# Substitutions at a nanobody interface with a Streptomyces LexA DNA-binding domain protein

The target was a LexA repressor DNA-binding domain-containing protein from Streptomyces.

Target sequence: MSQRPSERQVQIMRALRTWIADHGKGPSVRQLGGLVGLCSTGSVAYQLDRLEAQGLISRSDRPWRSVRLGS

Starting nanobody, numbered sequentially along the chain: QVQLVESGGGSVQPGESLRLSCQASGRISNFVEMAWYRQAPGKQRELVARIDFEGETNYGDSAWGRFTISRDNTRNTVYLQMTSLNVEDTAVYYCNGAKFRLGSTISIEPYWGRGTQVTVSS

The two are predicted to dock like this:
Amino acid sequence: MSQRPSERQVQIMRALRTWIADHGKGPSVRQLGGLVGLCSTGSVAYQLDRLEAQGLISRSDRPWRSVRLGS
Amino acid sequence: QVQLVESGGGSVQPGESLRLSCQASGRISNFVEMAWYRQAPGKQRELVARIDFEGETNYGDSAWGRFTISRDNTRNTVYLQMTSLNVEDTAVYYCNGAKFRLGSTISIEPYWGRGTQVTVSS
Repeated sequence: MSQRPSERQVQIMRALRTWIADHGKGPSVRQLGGLVGLCSTGSVAYQLDRLEAQGLISRSDRPWRSVRLGS
Repeated sequence: QVQLVESGGGSVQPGESLRLSCQASGRISNFVEMAWYRQAPGKQRELVARIDFEGETNYGDSAWGRFTISRDNTRNTVYLQMTSLNVEDTAVYYCNGAKFRLGSTISIEPYWGRGTQVTVSS
């Protein structure tokens, strides 16, 4: 029932889509934070983790991959 | 791995209608957008219709006024309702989906179905 993305998650998805349309490539995690007004890498990481948990973003499939969200 | 399977293709006469279906193995609500493309023999693949995660739609020139894309998130299915078909609509129709992928940057990962044949002949 409550599987809809949050308003924040929708804003992030819109920002990603617009960025990719404008630049022909995706933003870095740091650039994404700037686009959506998240001031810390922890806040960006949190939102990306939530997007992944809901299936709205996938991560590279490798056992050694480190998810580094901005520096 | 997400799989997209098209169905509903077939042979019809000019003026008739068809509805294509694209069944996803995962949730279609997880796609940033889904689309229908088509490719006639000897031609480049062209956009027919697209629908994004907010429900906004766009149509290619060939589909203008005749085709409608829609989706049913509960059935994980995207539809293309085609009306007023003519011989120039003869093509293989492909379902396409795009998801965000997190790597060094955030990118779009495309997924394609194998296609379904639509043939319009008198």

All structures, and all judgments of whether a change helped or harmed binding, were computed rather than measured.

## CDR2 and the neighboring loops

The first candidate, V32K/F53Q/I106L, altered all three CDRs. Binder Val32 lay against target Arg17, Phe53 against target Met13, and Ile106 against target Leu16 and Leu48. Predicted affinity following these substitutions turned out lower than for the starting design. The complex could not be modelled reliably, although a lysine near an arginine and the loss of an aromatic ring were both plausible liabilities.

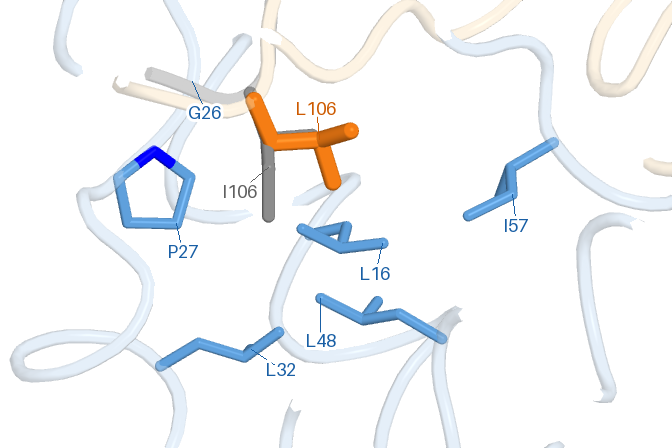
I106L near target Leu16, Pro27 and Leu48, with the old side chain gray, the new one orange and target residues blue. These views use one predicted model apiece and draw its polar contacts as dashes; the description keeps to bonds found in a majority of the models.

L102G/T105E/I106L changed only CDR3. Besides Ile106, it replaced Leu102, which touched target Ile57 and Arg59 and formed backbone hydrogen bonds with Ser58 and Ser60, and Thr105, which met target Pro27 and Ser28. All told, this variant was predicted to bind more weakly. No dependable binding mode emerged. Glycine may have left the hydrogen-bonded stretch too flexible.

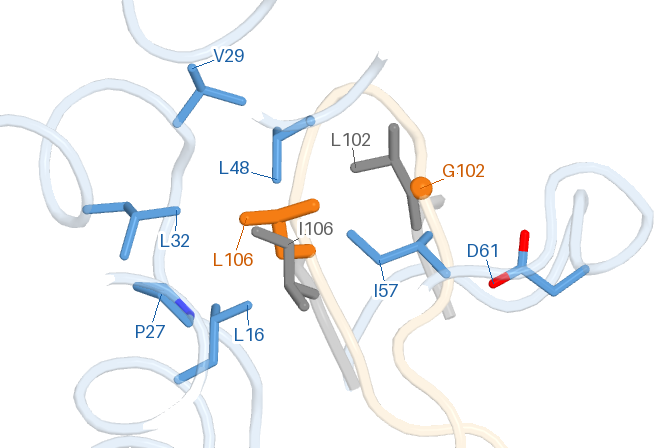
I106L and L102G beside target Leu16, Val29, Leu48 and Ile57.

F53S, on its own, removed the ring that rested on target Met13. It was classified computationally as affinity-reducing. The binder's placement became uncertain, which suggested that a small polar side chain could not replace this hydrophobic contact.

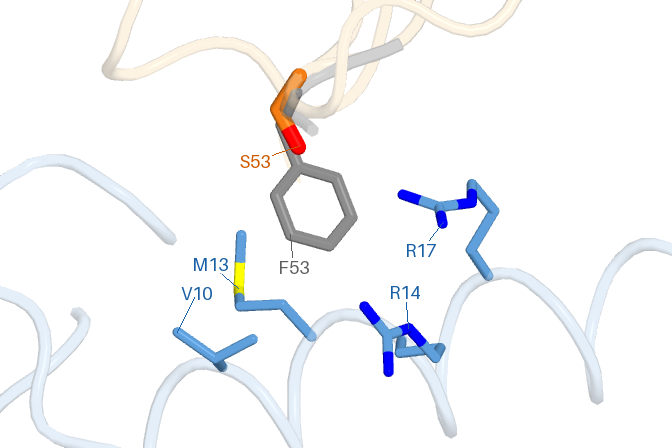
F53S near target Val10, Met13, Arg14 and Arg17.

D52Y/F53Y/E54R replaced the same ring and its acidic neighbors, Asp52 and Glu54, which formed salt bridges with target Arg17 and Arg14, respectively. The predicted grip on the target loosened. There was no trustworthy structure to inspect, but both bridges were forfeited and the new arginine may have been repelled by the basic helix.

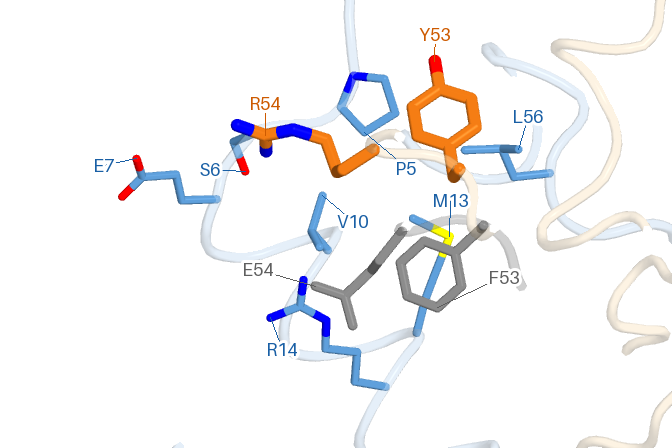
F53Y and E54R near target Pro5, Val10, Met13 and Arg14.

## CDR3 and its flanking contacts

N30R/L102I/S107R replaced binder Leu102 along with Asn30, which touched target Gly55, and Ser107, which grazed target Ile20. Computed affinity came out lower, and the docking geometry was unresolved. Added positive charge, or a beta-branched residue at 102, could have been responsible.

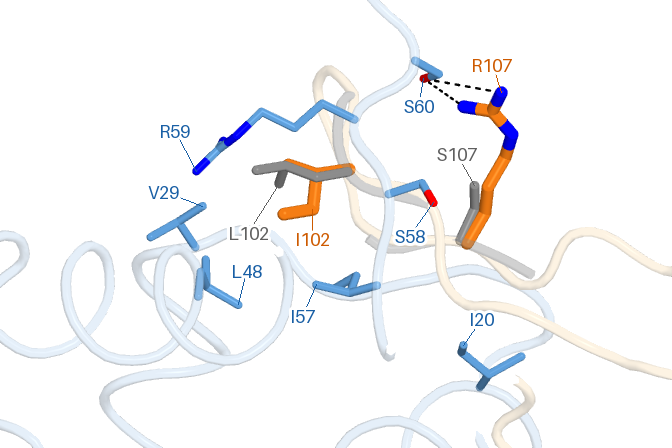
L102I and S107R with target Ile20, Val29 and Ile57 through Ser60.

S29R/R101I/L102F/S107R revisited positions 102 and 107. It also changed binder Ser29, at the fringe of target Leu56, and Arg101, which lay against target Ser60. Overall, weaker binding was predicted. Again no reliable complex was obtained, so the cause could not be assigned.

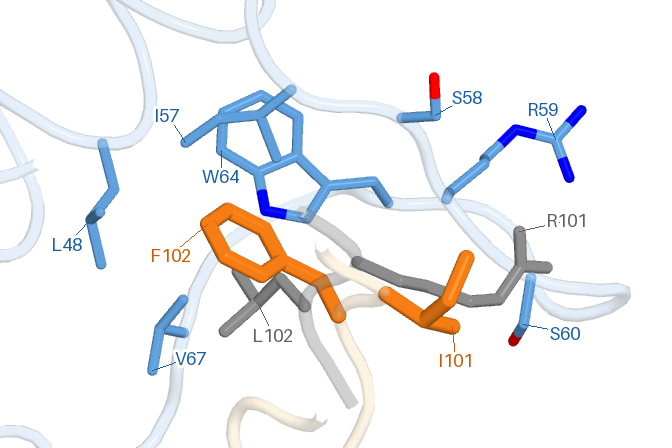
L102F and R101I near target Leu48, Ile57, Arg59 and Ser60.

I106F exchanged the side chain touching target Leu16 and Leu48, at a position whose backbone hydrogen-bonded to target Pro27. The prediction classed it as affinity-enhancing, and it became the running best. The ring kept those contacts and reached target Pro27, Ser28, Val29 and Leu32, while the backbone added a hydrogen bond to target Gly26. Phenylalanine probably filled a hydrophobic pocket that isoleucine had only partly occupied. Nearby, binder Leu102 traded target Ile57 for Val29.

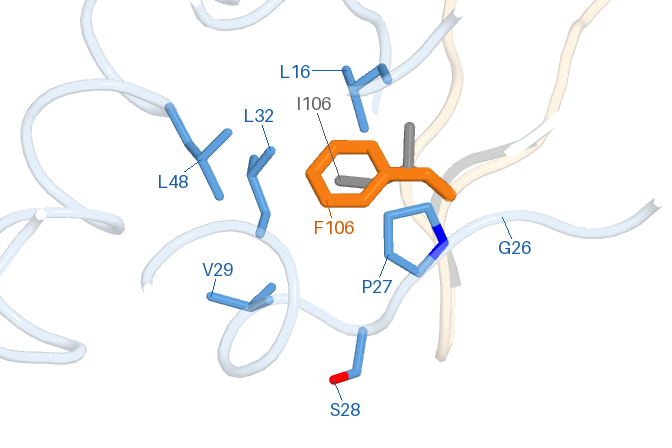
I106F among target Leu16, Pro27, Val29, Leu32 and Leu48.

## The target's helical face around Met13 and Arg17

F53S was tested again, now alongside Phe106, with binder Phe53 still resting on target Met13. The modelled grip slackened relative to the running best. No convincing pose was found, so the improved CDR3 apparently could not make up for the missing ring.

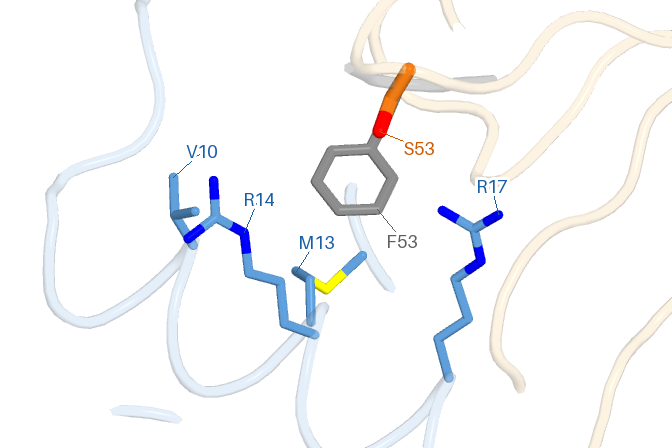
F53S beside target Val10, Met13, Arg14 and Arg17.

D52E/F53Y/K99R made conservative changes to binder Phe53, to Asp52, which paired with target Arg17, and to Lys99, which skimmed target Gly55. Predicted affinity proved lower. Glu52 retained the salt bridge and Arg99 hydrogen-bonded to the backbone of target Gly55, but Tyr53 left target Met13 for Pro5 and Leu56. That displacement may have outweighed the new bond.

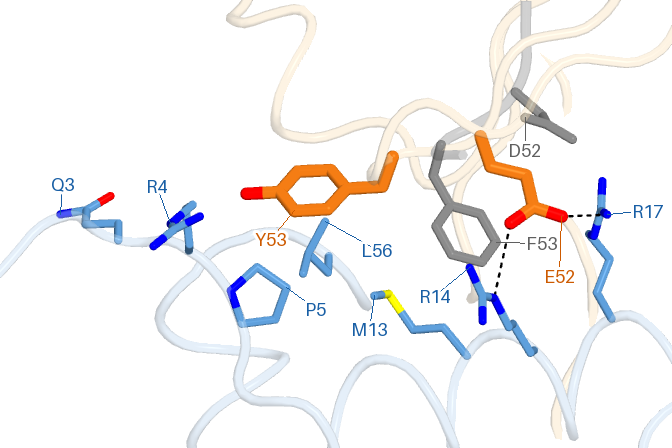
F53Y and D52E near target Pro5, Met13, Arg17 and Leu56.

In I28H/F100M/S104R/I108L, the most extensively engaged residue was binder Phe100, which touched target Met13, Leu16, Arg17, Ile20 and Ile57. Binder Ile108 met target Ile20, Ser104 brushed target Ser28, and Ile28 had no stable partner. Taken together, the variant was predicted to bind much more strongly and became the running best.

The binder shifted on the target. Met100 kept the hydrophobic partners of the ring, Leu108 spanned target Arg17 and Ile20, and His28 and Arg104 contributed little direct contact. Binder Glu33 gained a salt bridge to target Arg17, while Asp52 switched to target Arg14 and Glu54 lost its bridges. Flexible methionine may have allowed a better seating, although this candidate could not apportion the credit.

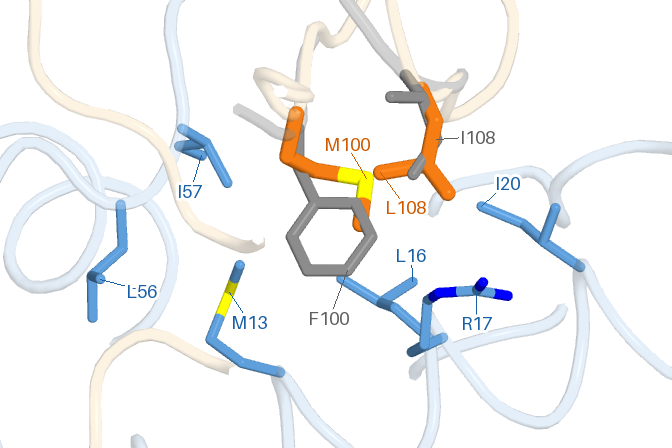
F100M and I108L with target Met13, Leu16, Arg17, Ile20 and Ile57.

D52S/F53Y/R104Y removed the Asp52 bridge to target Arg14 and the marginal Arg104 contact with target Ser28. It also altered binder Phe53, which now sat among target Pro5, Val10, Met13 and Leu56. The computed classification was affinity-reducing. Tyr53 lost target Val10 and Met13, Ser52 only skirted target Arg17, and Tyr104 remained peripheral. Binder Glu54 took over the Arg17 bridge from Glu33. Reduced coverage of the helix was a likely cause.

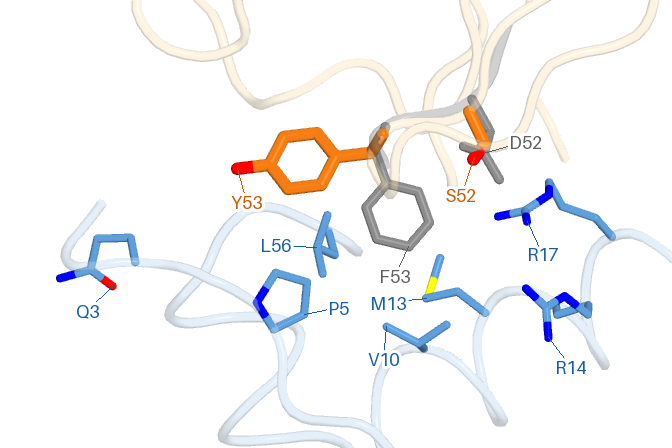
F53Y and D52S near target Val10, Met13, Arg14 and Arg17.

F31L/D52F/E54W replaced binder Asp52, still paired with target Arg14, Glu54, which touched target Val10, and Phe31, which had no lasting contact. The predicted grip tightened, making this the running best. Phe52 lay against target Arg17, and Trp54 covered target Val10, Met13, Arg14 and Arg17, while Leu31 stayed out of the interface. Aromatic rings can stack against the flat, charged ends of arginines and bury their aliphatic stems, which probably more than repaid the lost salt bridge.

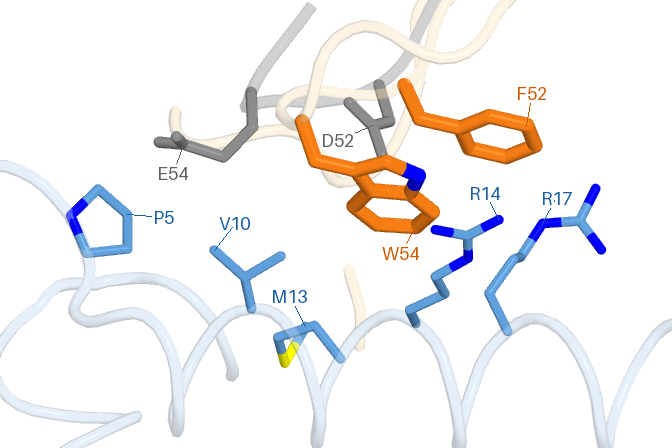
E54W and D52F with target Val10, Met13, Arg14 and Arg17.

## CDR3 and the surrounding hydrophobic surface

L102Q placed a polar group where leucine touched target Val29 and Arg59 and made backbone hydrogen bonds to Ser58 and Ser60. Affinity following L102Q was predicted to fall. Glutamine kept the side-chain contacts and hydrogen-bonded to target Arg59, but the backbone bond to Ser60 disappeared. The amide seemingly suited this partly nonpolar site less well than leucine.

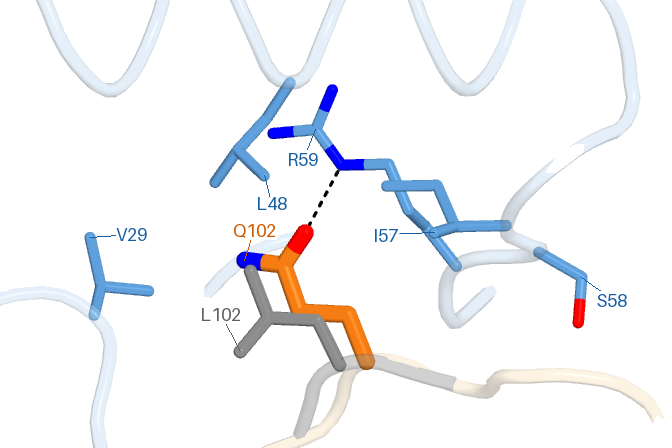
L102Q near target Val29, Ile57, Ser58 and Arg59.

F106Y added a hydroxyl to the ring enclosed by target Leu16, Val29, Leu32 and Leu48. On balance, the variant was predicted to bind far more weakly. The binder moved, and Tyr106 lay outside the pocket, against target Ile20, Lys25, Gly26 and Pro27, without its backbone hydrogen bonds. The pocket probably offered neither room nor a polar partner for the hydroxyl.

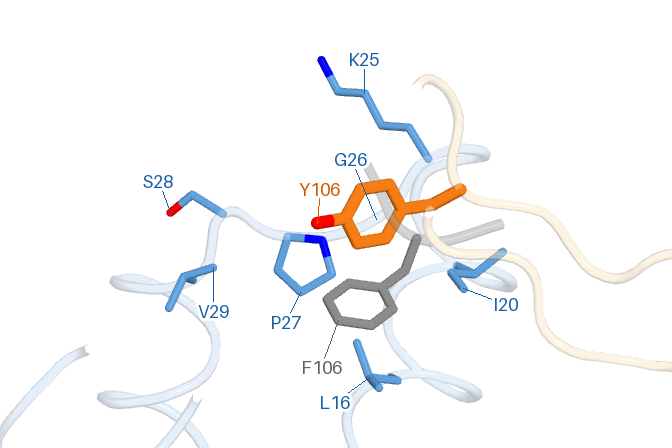
F106Y with target Leu16, Ile20, Lys25, Pro27 and Val29.

N30S/F53Q/G103S/F106N made the anchoring rings at 53 and 106 polar. It also replaced binder Asn30, which hydrogen-bonded to the backbone of target Gln54, and Gly103, at the edge of target Ser60. The set was computed to be strongly affinity-reducing. In the shifted pose, Asn106 had no persistent contact, Gln53 lost target Val10 and Met13, and both serines made only glancing contacts. Emptying the pocket likely accounted for much of the loss.

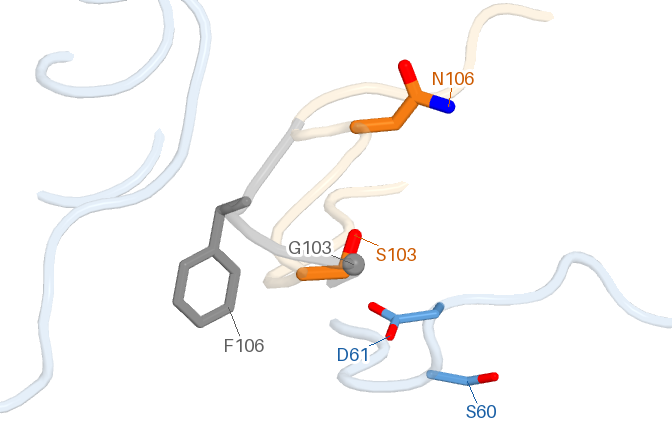
F106N and G103S near target Ser60 and Asp61, with the old binder superimposed on the new pose.

M100L/R101T/L102Y rewrote the stretch running along target Ile57 to Ser60. Binder Met100 also touched target Met13, Leu16 and Ile20, Arg101 lay on target Ser60, and Leu102 reached target Val29. The modelled grip loosened sharply. Leu100 lost target Ile20, Thr101 made little contact, and Tyr102 exchanged target Val29 for Leu48 and Ile57. The backbone bonds survived, but binder Phe53 and Thr105 both lost contacts, suggesting that the new shapes disturbed neighboring packing.

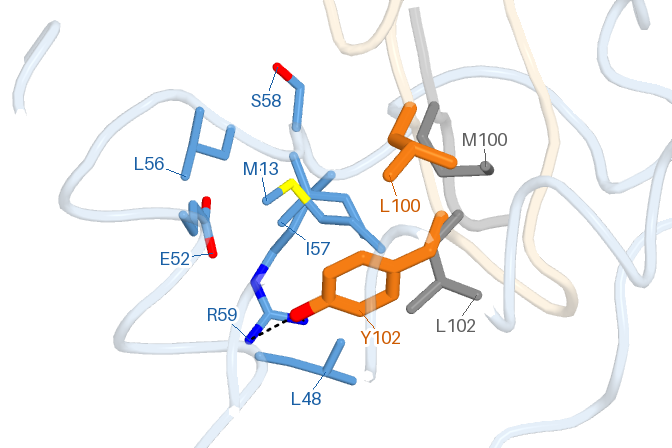
L102Y and M100L near target Met13, Leu48, Ile57 and Arg59.

V32T/R50K/F52W/L108V changed the binder residues around target Arg17. Val32 grazed it, Arg50 held a like charge nearby, Phe52 lay against it, and Leu108 touched both it and target Ile20. Predicted affinity ended up much lower. Val108 no longer reached target Ile20, but Trp52 kept its contact, Lys50 preserved the like charge, and Thr32 met target Met13 and Leu56. These modest changes did not fully explain so large a drop.

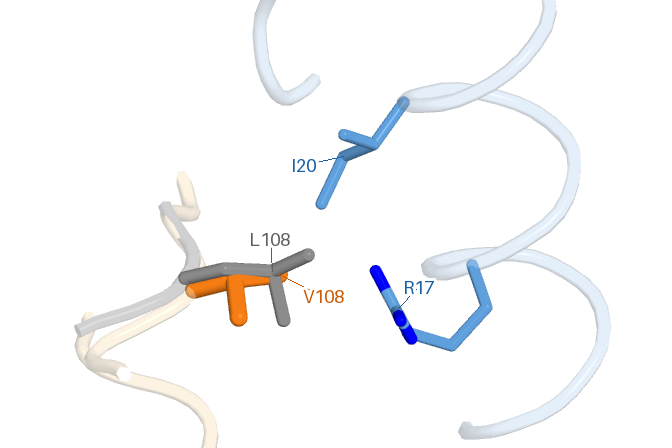
L108V beside target Arg17 and Ile20.

F106I restored the original residue in place of the pocket-filling ring. In sum, the variant was predicted to bind much more weakly. Isoleucine retained only target Leu16 and the backbone bond to Gly26, and binder Leu102 lost target Val29. This supported the inference that the pocket needed bulk as well as hydrophobicity.

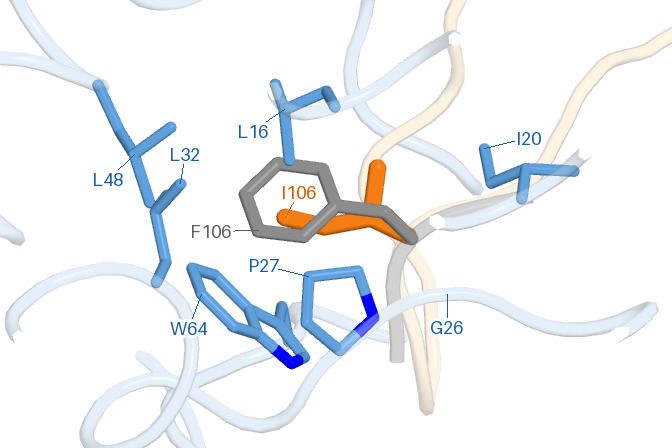
F106I with target Leu16, Pro27, Leu32 and Leu48.

M100F reverted the residue that touched target Met13, Leu16, Ile20 and Ile57. It was classed by prediction as affinity-reducing. The ring kept those contacts and added target Arg17, but binder Phe53 lost target Met13. The rigid ring may have crowded a surface shared by CDR2 and CDR3. This reversion isolated a benefit of methionine, at least in this background.

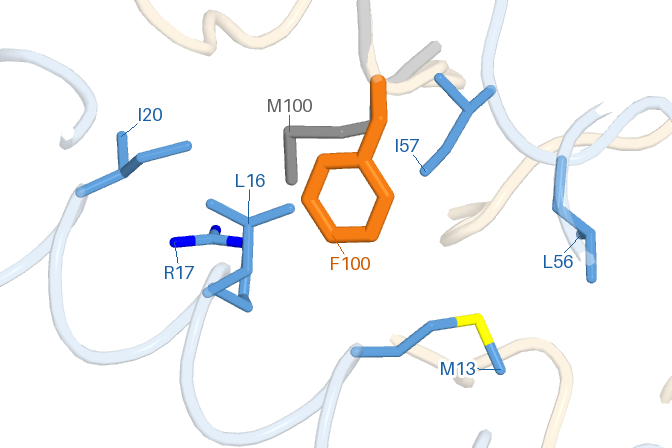
M100F near target Met13, Leu16, Arg17, Ile20 and Ile57.

## The complete interface

The best design overall carried I28H/F31L/D52F/E54W/F100M/S104R/I106F/I108L. It had a confidently modelled interface and was predicted to bind far better than the starting nanobody.

Final sequence: QVQLVESGGGSVQPGESLRLSCQASGRHSNLVEMAWYRQAPGKQRELVARIFFWGETNYGDSAWGRFTISRDNTRNTVYLQMTSLNVEDTAVYYCNGAKMRLGRTFSLEPYWGRGTQVTVSS

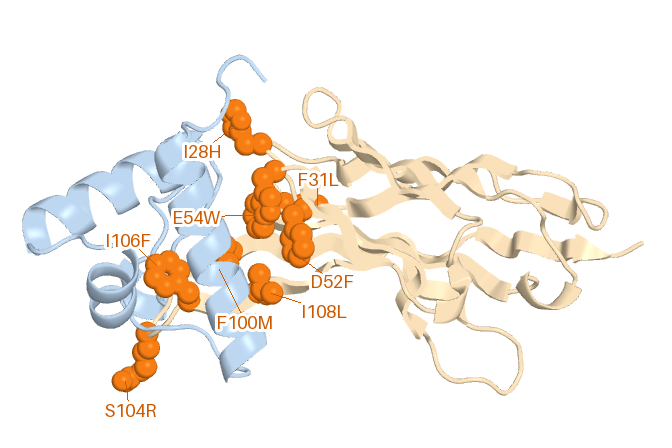
The final complex, with the target pale blue, the binder pale orange and the side chains that differ from the start as orange spheres.

The predictions most clearly favored phenylalanine at binder position 106, in the pocket formed by target Leu16, Val29, Leu32 and Leu48. They preferred flexible methionine at 100 and nonpolar leucine at 102, with the backbone bonded to target Ser58 and Ser60. Leucine at 108 reached target Arg17 and Ile20, though its contribution was never isolated.

On the helical face, the predictions favored Phe53 over target Met13, flanked by Phe52 and Trp54, which were introduced together. Binder Glu33 and Glu56 supplied salt bridges to target Arg17 and Arg14, and Asn30 bonded to the backbone of target Gln54.

Single substitutions argued against tyrosine or isoleucine at 106, serine at 53, glutamine at 102 and phenylalanine at 100. Combined substitutions also cautioned against tyrosine or glutamine at 53, a shorter side chain at 108, and new positive charge facing the target's arginines.